User: The target is a reductase from Lentilactobacillus. What is its binding site like, and how does this 71-residue minibinder sit on it?

Target: MLYQYRKDYEKITMGLFSLVSELQNMDLVAQEMSWYAAKDDRLIYLWRDPSNNWSGLVGIELQGNQLLVHQLVLTPQSVSQGNYNRIFDDLQDLYPKYQIVVGFENRAAWEKWENAINHA

Starting binder: MTIKEYEEEVKEKVKSLNKEEIKKLYIEFLEKYGKIYKYLKKNKNSKKTQTDVLLIIRIFKFLEFMIVFPN

Structure prediction before any mutation:
Amino acid sequence: MLYQYRKDYEKITMGLFSLVSELQNMDLVAQEMSWYAAKDDRLIYLWRDPSNNWSGLVGIELQGNQLLVHQLVLTPQSVSQGNYNRIFDDLQDLYPKYQIVVGFENRAAWEKWENAINHA
Amino acid sequence: MTIKEYEEEVKEKVKSLNKEEIKKLYIEFLEKYGKIYKYLKKNKNSKKTQTDVLLIIRIFKFLEFMIVFPN
């Protein structure tokens, strides 16, 4: 379940961003968070898994009819195709008129999800 | 040309490029900034240096989006 970032989530959000290999220090994490705050169509979502744990983070940018997934982070204990599918489902439910677009790192998970929804 | 100015140029240019041309642009960017990215990562002494790292990362990600889902 997706929860839009709020200031009360700052500590958890910084912790989840720190799992990103390119964001290896808190100054880079702070700059990344500022990038989302700079425009209204850049959004941070926290994700709770079915067991109600803060298990993920999704950073997106809305551009035209596309939802660009800049960051998709799961805690190591929560990495699974099932949880990627749940996140993509939750994103599509929030933004039903947008096409979800991912980078190279998330392409395999996105393809498995996209195939599952089109063949179900 | 600054990295920010290059980002804006790339965003405009890819609107008229096919996937093969976008892949070529990605390889050119990787050759030009891949070594600089490694250098900047080792020399994390200022906010300006860290901002340049993030700008390079964002341009890489944008080109990846266009390679995967071209308009």
């Amino acid at each position: 379940m997706l929860y839009q970032y709020r200031k009360d989530y700052e500590k958890i959000t910084m912790g989840l961003f720190s799992l990103v290999s390119e964001l290896q220090n808190m100054d880079l994490v702070a700059q990344e968070m500022s990038w989302y705050a700079a425009k209204d169509d850049r959004l941070i979502y926290l994700w709770r898994d079915p067991s109600n744990n803060w298990s993920g983070l999704v950073g997106i940018e809305l551009q035209g009819n596309q939802l660009l997934v800049h960051q998709l982070v799961l805690t190591p204990q929560s990495v699974s195709q099932g949880n990627y599918n749940r996140i993509f489902d939750d994103l599509q439910d929030l933004y039903p008129k947008y096409q979800i677009v991912v980078g190279f790192e998330n392409r395999a998970a996105w393809e498995k999800w996209e195939n599952a929804i089109n063949h179900a | 040309m600054t990295i920010k100015e290059y980002e804006e140029e790339v965003k405009e240019k890819v609107k008229s490029l096919n996937k093969e041309e976008i892949k070529k642009l990605y390889i050119e960017f990787l050759e030009k900034y891949g070594k600089i990215y490694k250098y900047l990562k080792k020399n994390k002494n200022s906010k300006k240096t860290q901002t340049d790292v993030l700008l390079i990362i964002r341009i890489f990600k944008f080109l990846e989006f266009m390679i995967v889902f071209p308009n």

Expert: The site runs from target loop residues Glu22 and Asn25, past helical Leu28, Gln31, Glu32 and Trp35, to strand residues around His70 and Val101 and nearby Phe104. The binder lays its third helix across it. All structures and binding changes here are computed predictions, not measurements. Each round mutates the parent, the best binder so far.

User: What does L54D+I67L do?

Expert: It scores below the start, which remains the parent. Binder Leu54 rests against target Leu28 and Gln31, and binder Ile67 against target Phe104. The variant has no reliable placement. A charge beside Leu28 is plausibly costly, but either mutation could be responsible.

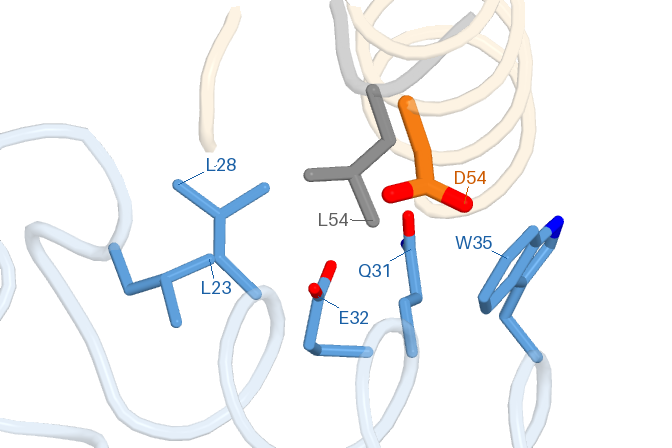
L54D near target Leu28 and Gln31, with the old side chain gray, the new one orange and target residues blue. Each close-up shows one of several predicted models, with close polar atoms joined by dashes; some don't hold up in repeat predictions, and the text doesn't count them.

User: And F60R+V68N?

Expert: Computed binding goes up sharply, making this the parent. Binder Phe60 has no stable partner, whereas Arg60 forms a salt bridge with target Glu22. Asn68 keeps valine's contact with target Phe104 and adds hydrogen bonds to Arg107 and the Val102 backbone. Both mutations may contribute.

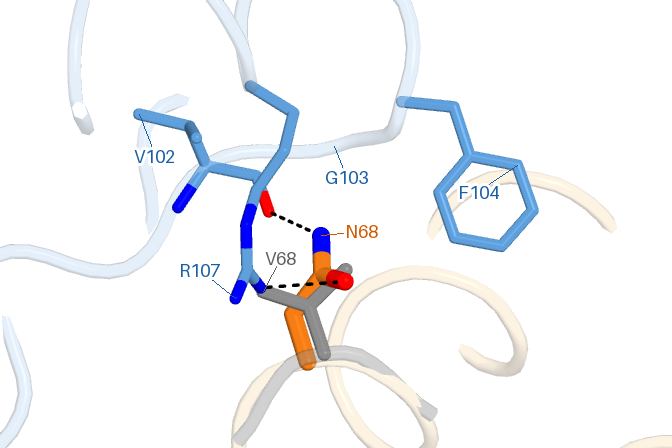
V68N with target Val102, Phe104 and Arg107.

User: How does K47H+R58M fare?

Expert: It scores far below the parent and is dropped. Binder Lys47 only grazes target Gln31, while Arg58 pairs with target Glu32 and lies against Trp35. Methionine cannot keep that charge pair, but with two mutations and no dependable pose, the cause is unclear.

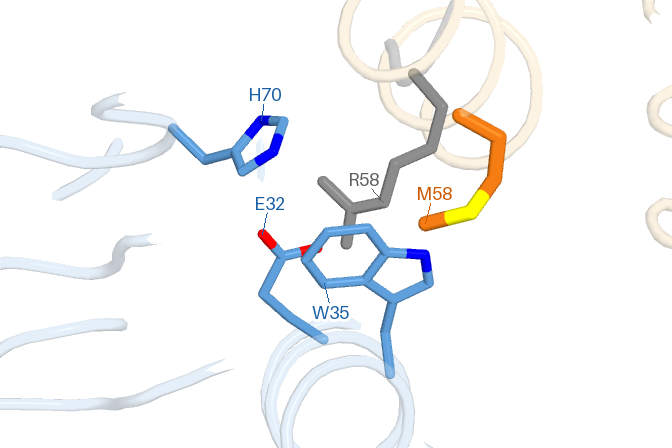
R58M with target Glu32 and Trp35.

User: What about K47A+E64I?

Expert: This pair is expected to reduce affinity greatly, so the parent stays. Binder Glu64 touches target Phe104 and hydrogen-bonds to its backbone, a bond isoleucine's side chain cannot make. The variant's placement is uncertain, and losing binder Lys47 could matter too.

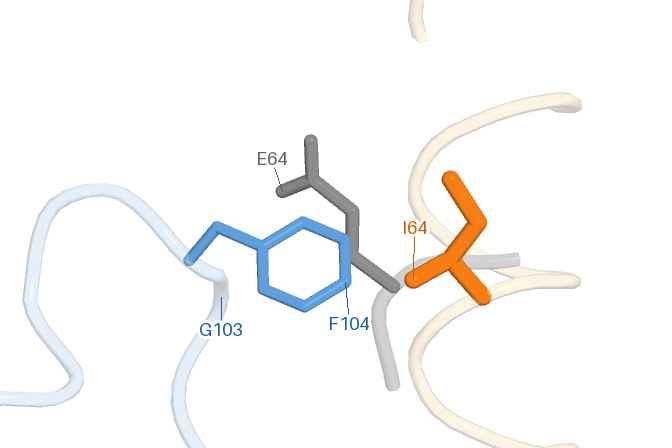
E64I with target Gly103 and Phe104.

User: What happens with R60E+K61I?

Expert: Computed binding goes down steeply, and neither mutation is kept. In the parent, Arg60 pairs with target Glu22 and Lys61 bonds to the backbone of target His70. No trustworthy pose emerges, though repulsion between the new glutamate and Glu22 is a reasonable suspicion.

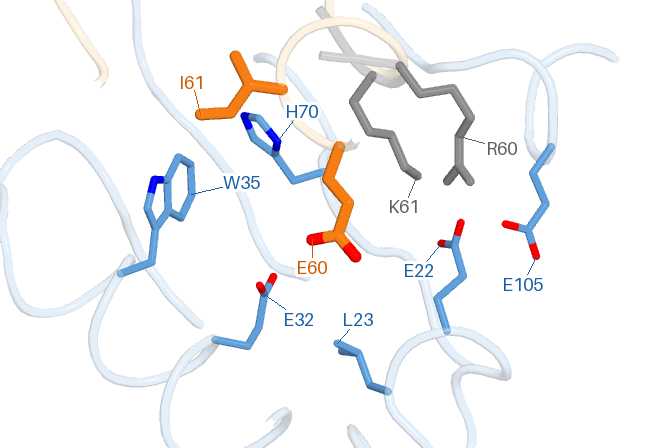
R60E+K61I laid onto the parent's pose, with target Glu22 and His70.

User: And T51L+R58V?

Expert: It scores level with the parent, which stays. Binder Leu51 loses threonine's hydrogen bond to target Gln31. Val58 gives up the salt bridge to target Glu32 but still meets Trp35, and binder Leu54 now reaches Glu32. That bridge therefore looks dispensable, at least in this combination.

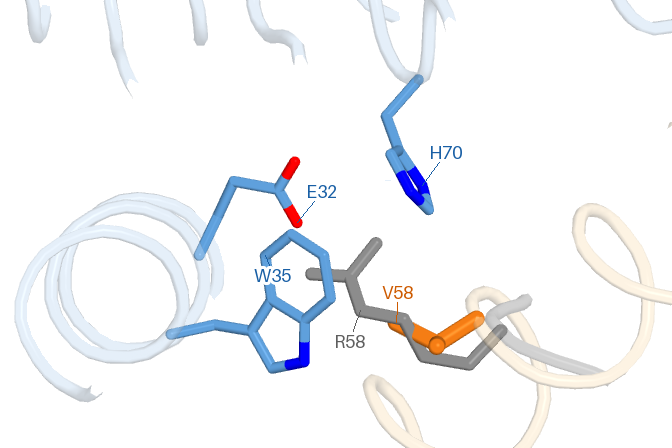
R58V with target Glu32 and Trp35.

User: What comes of V53R+L54N?

Expert: The modelled interface deteriorates severely, and the pair is discarded. Binder Val53 and Leu54 both nestle against target Leu28. The variant cannot be placed with confidence, but polar replacements probably suit that hydrophobic side chain poorly.

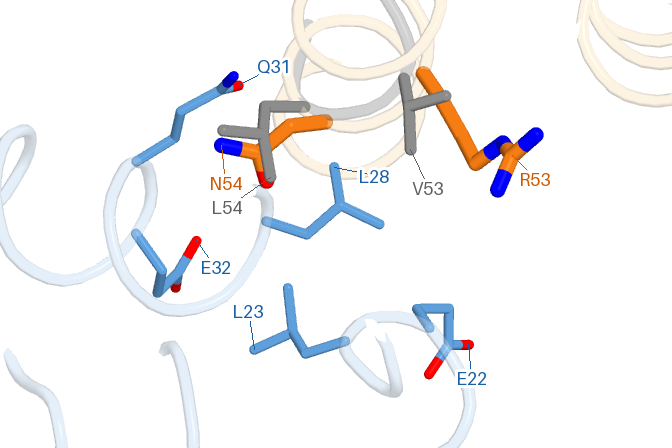
V53R+L54N with target Glu22, Leu28 and Gln31.

User: How about K44Y?

Expert: It scores above the parent and replaces it. In a binder loop, Lys44 contacts target Asn25, while Tyr44 reaches Leu28 as well. Covering more of that leucine with a ring is a likely source of the gain.

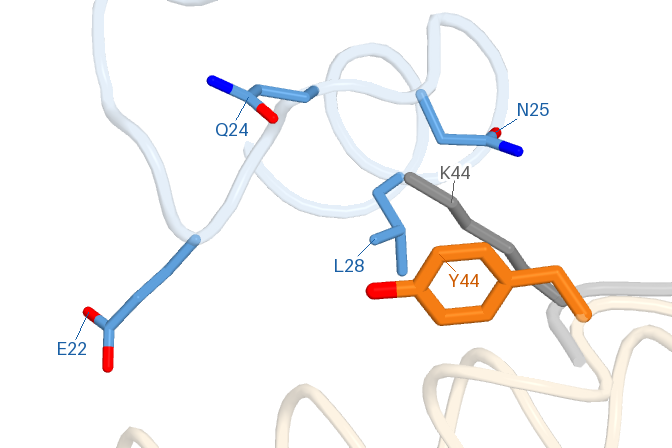
K44Y with target Asn25 and Leu28.

User: What does L54R+F65S do?

Expert: Computed binding goes far down, leaving the parent in place. Binder Arg54 still touches target Leu28 and trades Gln31 for a salt bridge with Glu32. Binder Phe65 sits among target Leu68, Val69, His70, Val101, Val102 and Gly103, a patch serine hardly reaches. Emptying it probably costs much, although neither mutation is isolated.

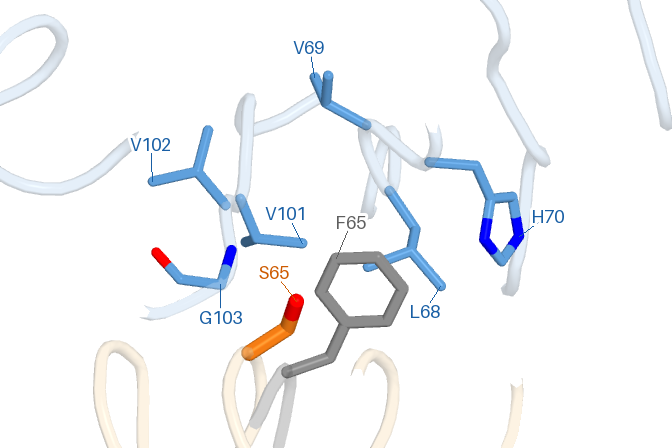
F65S with target Leu68, His70 and Val101.

User: And Y37F+R60V?

Expert: The variant scores below the parent and is set aside. Binder Phe37 leans on target Glu22 more than tyrosine does, but Val60 has no lasting target contact. Nonpolar contact seems a poor substitute for arginine's salt bridge to that glutamate.

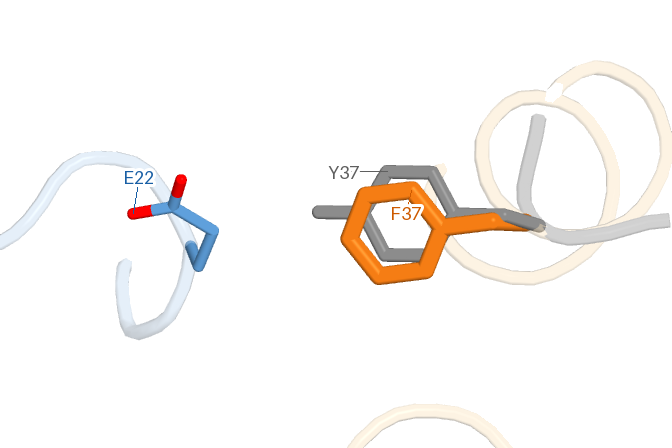
Y37F with target Glu22.

User: What about K61R?

Expert: Computed binding is essentially unchanged, so lysine stays. Binder Arg61 keeps the bond to the backbone of target His70, lies against that residue and adds a salt bridge to Glu22. The extra contacts bring no evident benefit, perhaps because binder Arg60 already serves that charge.

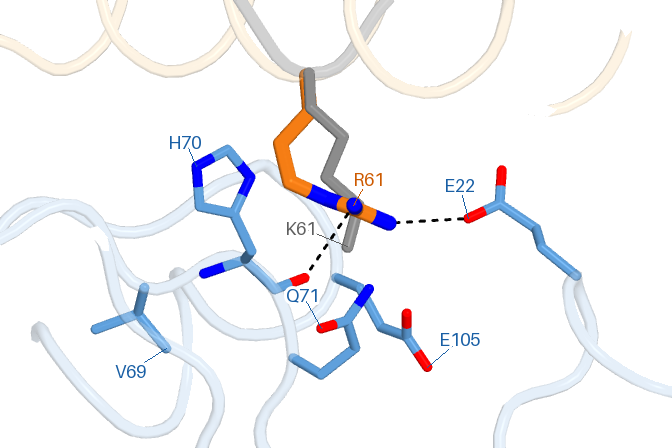
K61R with target Glu22 and His70.

User: How does N68V fare?

Expert: This reversion is expected to reduce affinity, so binder Asn68 is retained. Both side chains contact target Phe104 and Arg107, but only asparagine hydrogen-bonds to the Val102 backbone. As a single mutation, it shows that asparagine contributes relative to valine, plausibly through that bond.

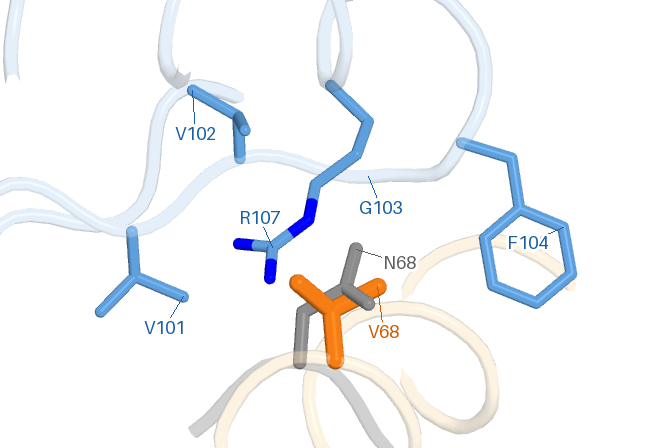
N68V with target Val102, Phe104 and Arg107.

User: And Y44F+N68M?

Expert: It scores about even with the parent and is not adopted. Binder Phe44 keeps tyrosine's contacts with target Asn25 and Leu28. Met68 loses the backbone bond but stays against target Phe104 and Arg107, while binder Phe69 shifts from target Gln66 and Leu68 to Gln99 and Trp110. New packing may offset the lost bond, or the two mutations may cancel.

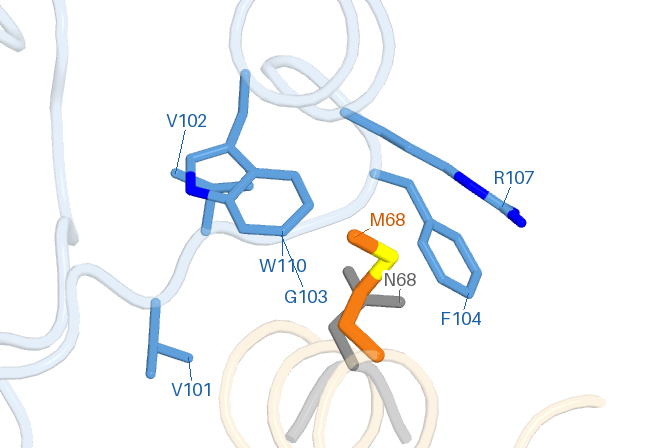
N68M with target Phe104, Arg107 and Trp110.

User: What happens with Y44L?

Expert: The modelled interface improves, and Leu44 joins the parent. Like tyrosine, it touches target Asn25 and Leu28. Elsewhere, binder Lys41 gains a hydrogen bond to the backbone of target Glu22, and binder Lys61 settles against target His70. The smaller side chain may allow a closer fit.

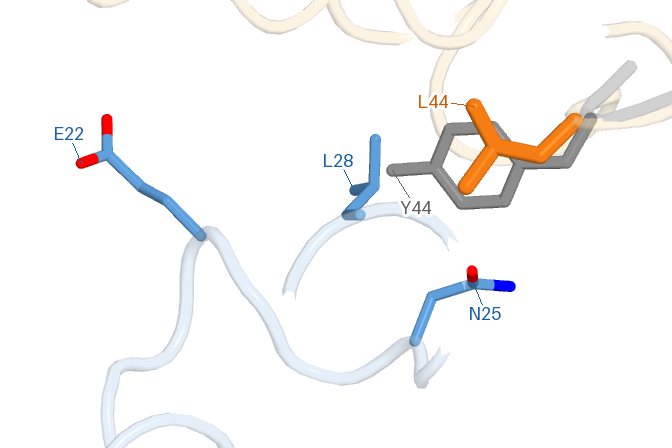
Y44L with target Glu22, Asn25 and Leu28.

User: What comes of Y37H+L44S?

Expert: Computed binding goes down, and the parent stands. Binder His37, like tyrosine, only brushes target Glu22. Ser44 hydrogen-bonds to target Asn25 but leaves Leu28, and binder Lys41 and Thr51 lose their hydrogen bonds to the target. This fits a preference for hydrophobic contact at position 44, though His37 may share the cost.

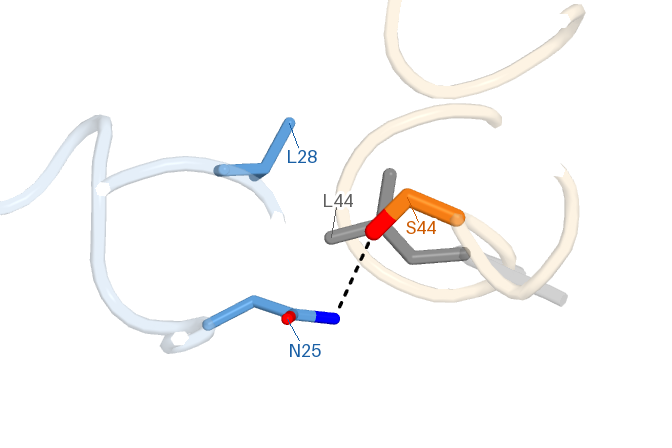
L44S with target Asn25 and Leu28.

User: How about Q50V+K61N?

Expert: The pair is expected to enhance affinity and is carried forward. Binder Val50 keeps glutamine's contacts with target Asp27 and Leu28, and replaces its hydrogen bond to Gln31 with packing. Asn61 loses the backbone bond to target His70 and scarcely touches it. A more nonpolar surface around Leu28 may explain the gain, but the two effects cannot be separated.

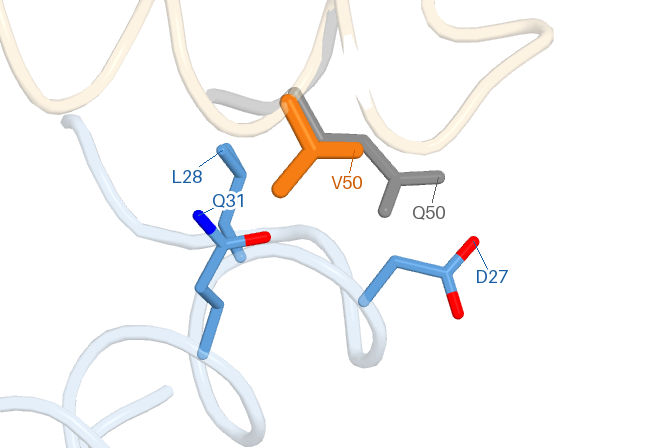
Q50V with target Asp27, Leu28 and Gln31.

User: And K41N?

Expert: Computed binding holds roughly steady, and the parent keeps Lys41. Asparagine loses the bond to the backbone of target Glu22 and most of the contact with Leu28, suggesting that these add little.

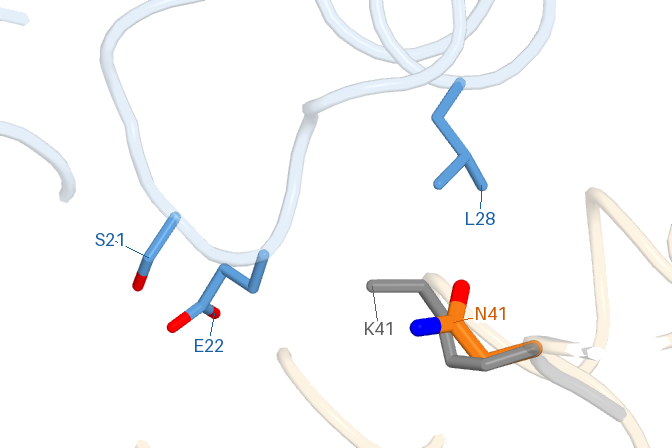
K41N with target Ser21, Glu22 and Leu28.

User: What does F69Y do?

Expert: It scores much like the parent, which is retained. Binder Phe69 lies against target Gln66, Leu68 and Val101. Tyrosine adds a hydrogen bond to Gln66 but leaves the other two, apparently an even trade.

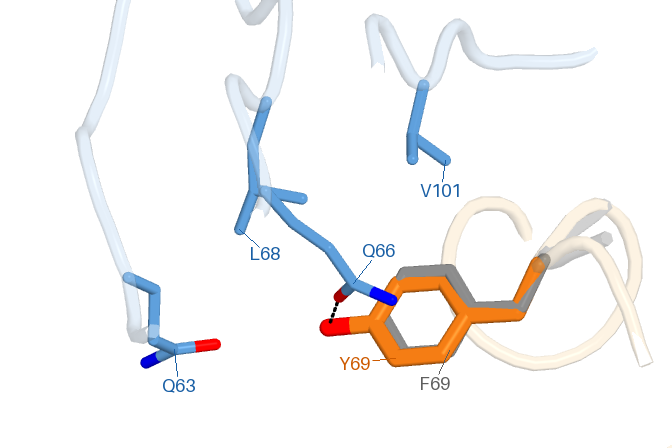
F69Y with target Gln66, Leu68 and Val101.

User: Which design ranks highest overall?

Expert: The one carrying K44L+Q50V+F60R+K61N+V68N, which scores far above the start and has a confidently predicted interface.

Its sequence: MTIKEYEEEVKEKVKSLNKEEIKKLYIEFLEKYGKIYKYLKKNLNSKKTVTDVLLIIRIRNFLEFMINFPN

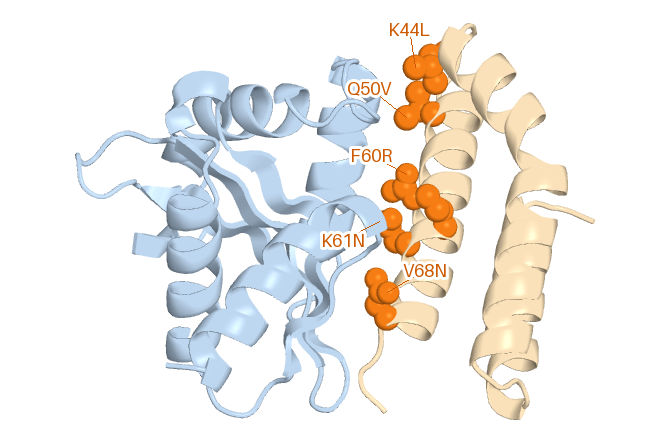
The whole final complex, with the target pale blue, the binder pale orange and side chains that differ from the start as orange spheres.

User: So what does this target want from a binder?

Expert: The predictions favor two hydrophobic anchors. Target Leu28 is best surrounded by nonpolar side chains, here binder Leu44, Val50, Val53 and Leu54. The patch around target Leu68 and Val101 suits a large aromatic such as binder Phe65. Among polar contacts, they favor binder Arg60 facing target Glu22, Asn68 bonding to the backbone of target Val102, and probably Glu64 bonding to that of target Phe104.

Binder positions 41, 51, 58, 61 and 69 tolerate some substitutions, and an added hydrogen bond or salt bridge does not reliably raise computed binding. The predictions argue against polar residues at binder positions 53 and 54, serine at 44 or 65, valine at 68, and removing the positive charge at 60. Replacing binder Lys47 also calls for caution, since both variants that do so score far lower. Much of this evidence comes from paired mutations, so the individual preferences are firmest at positions 44 and 68.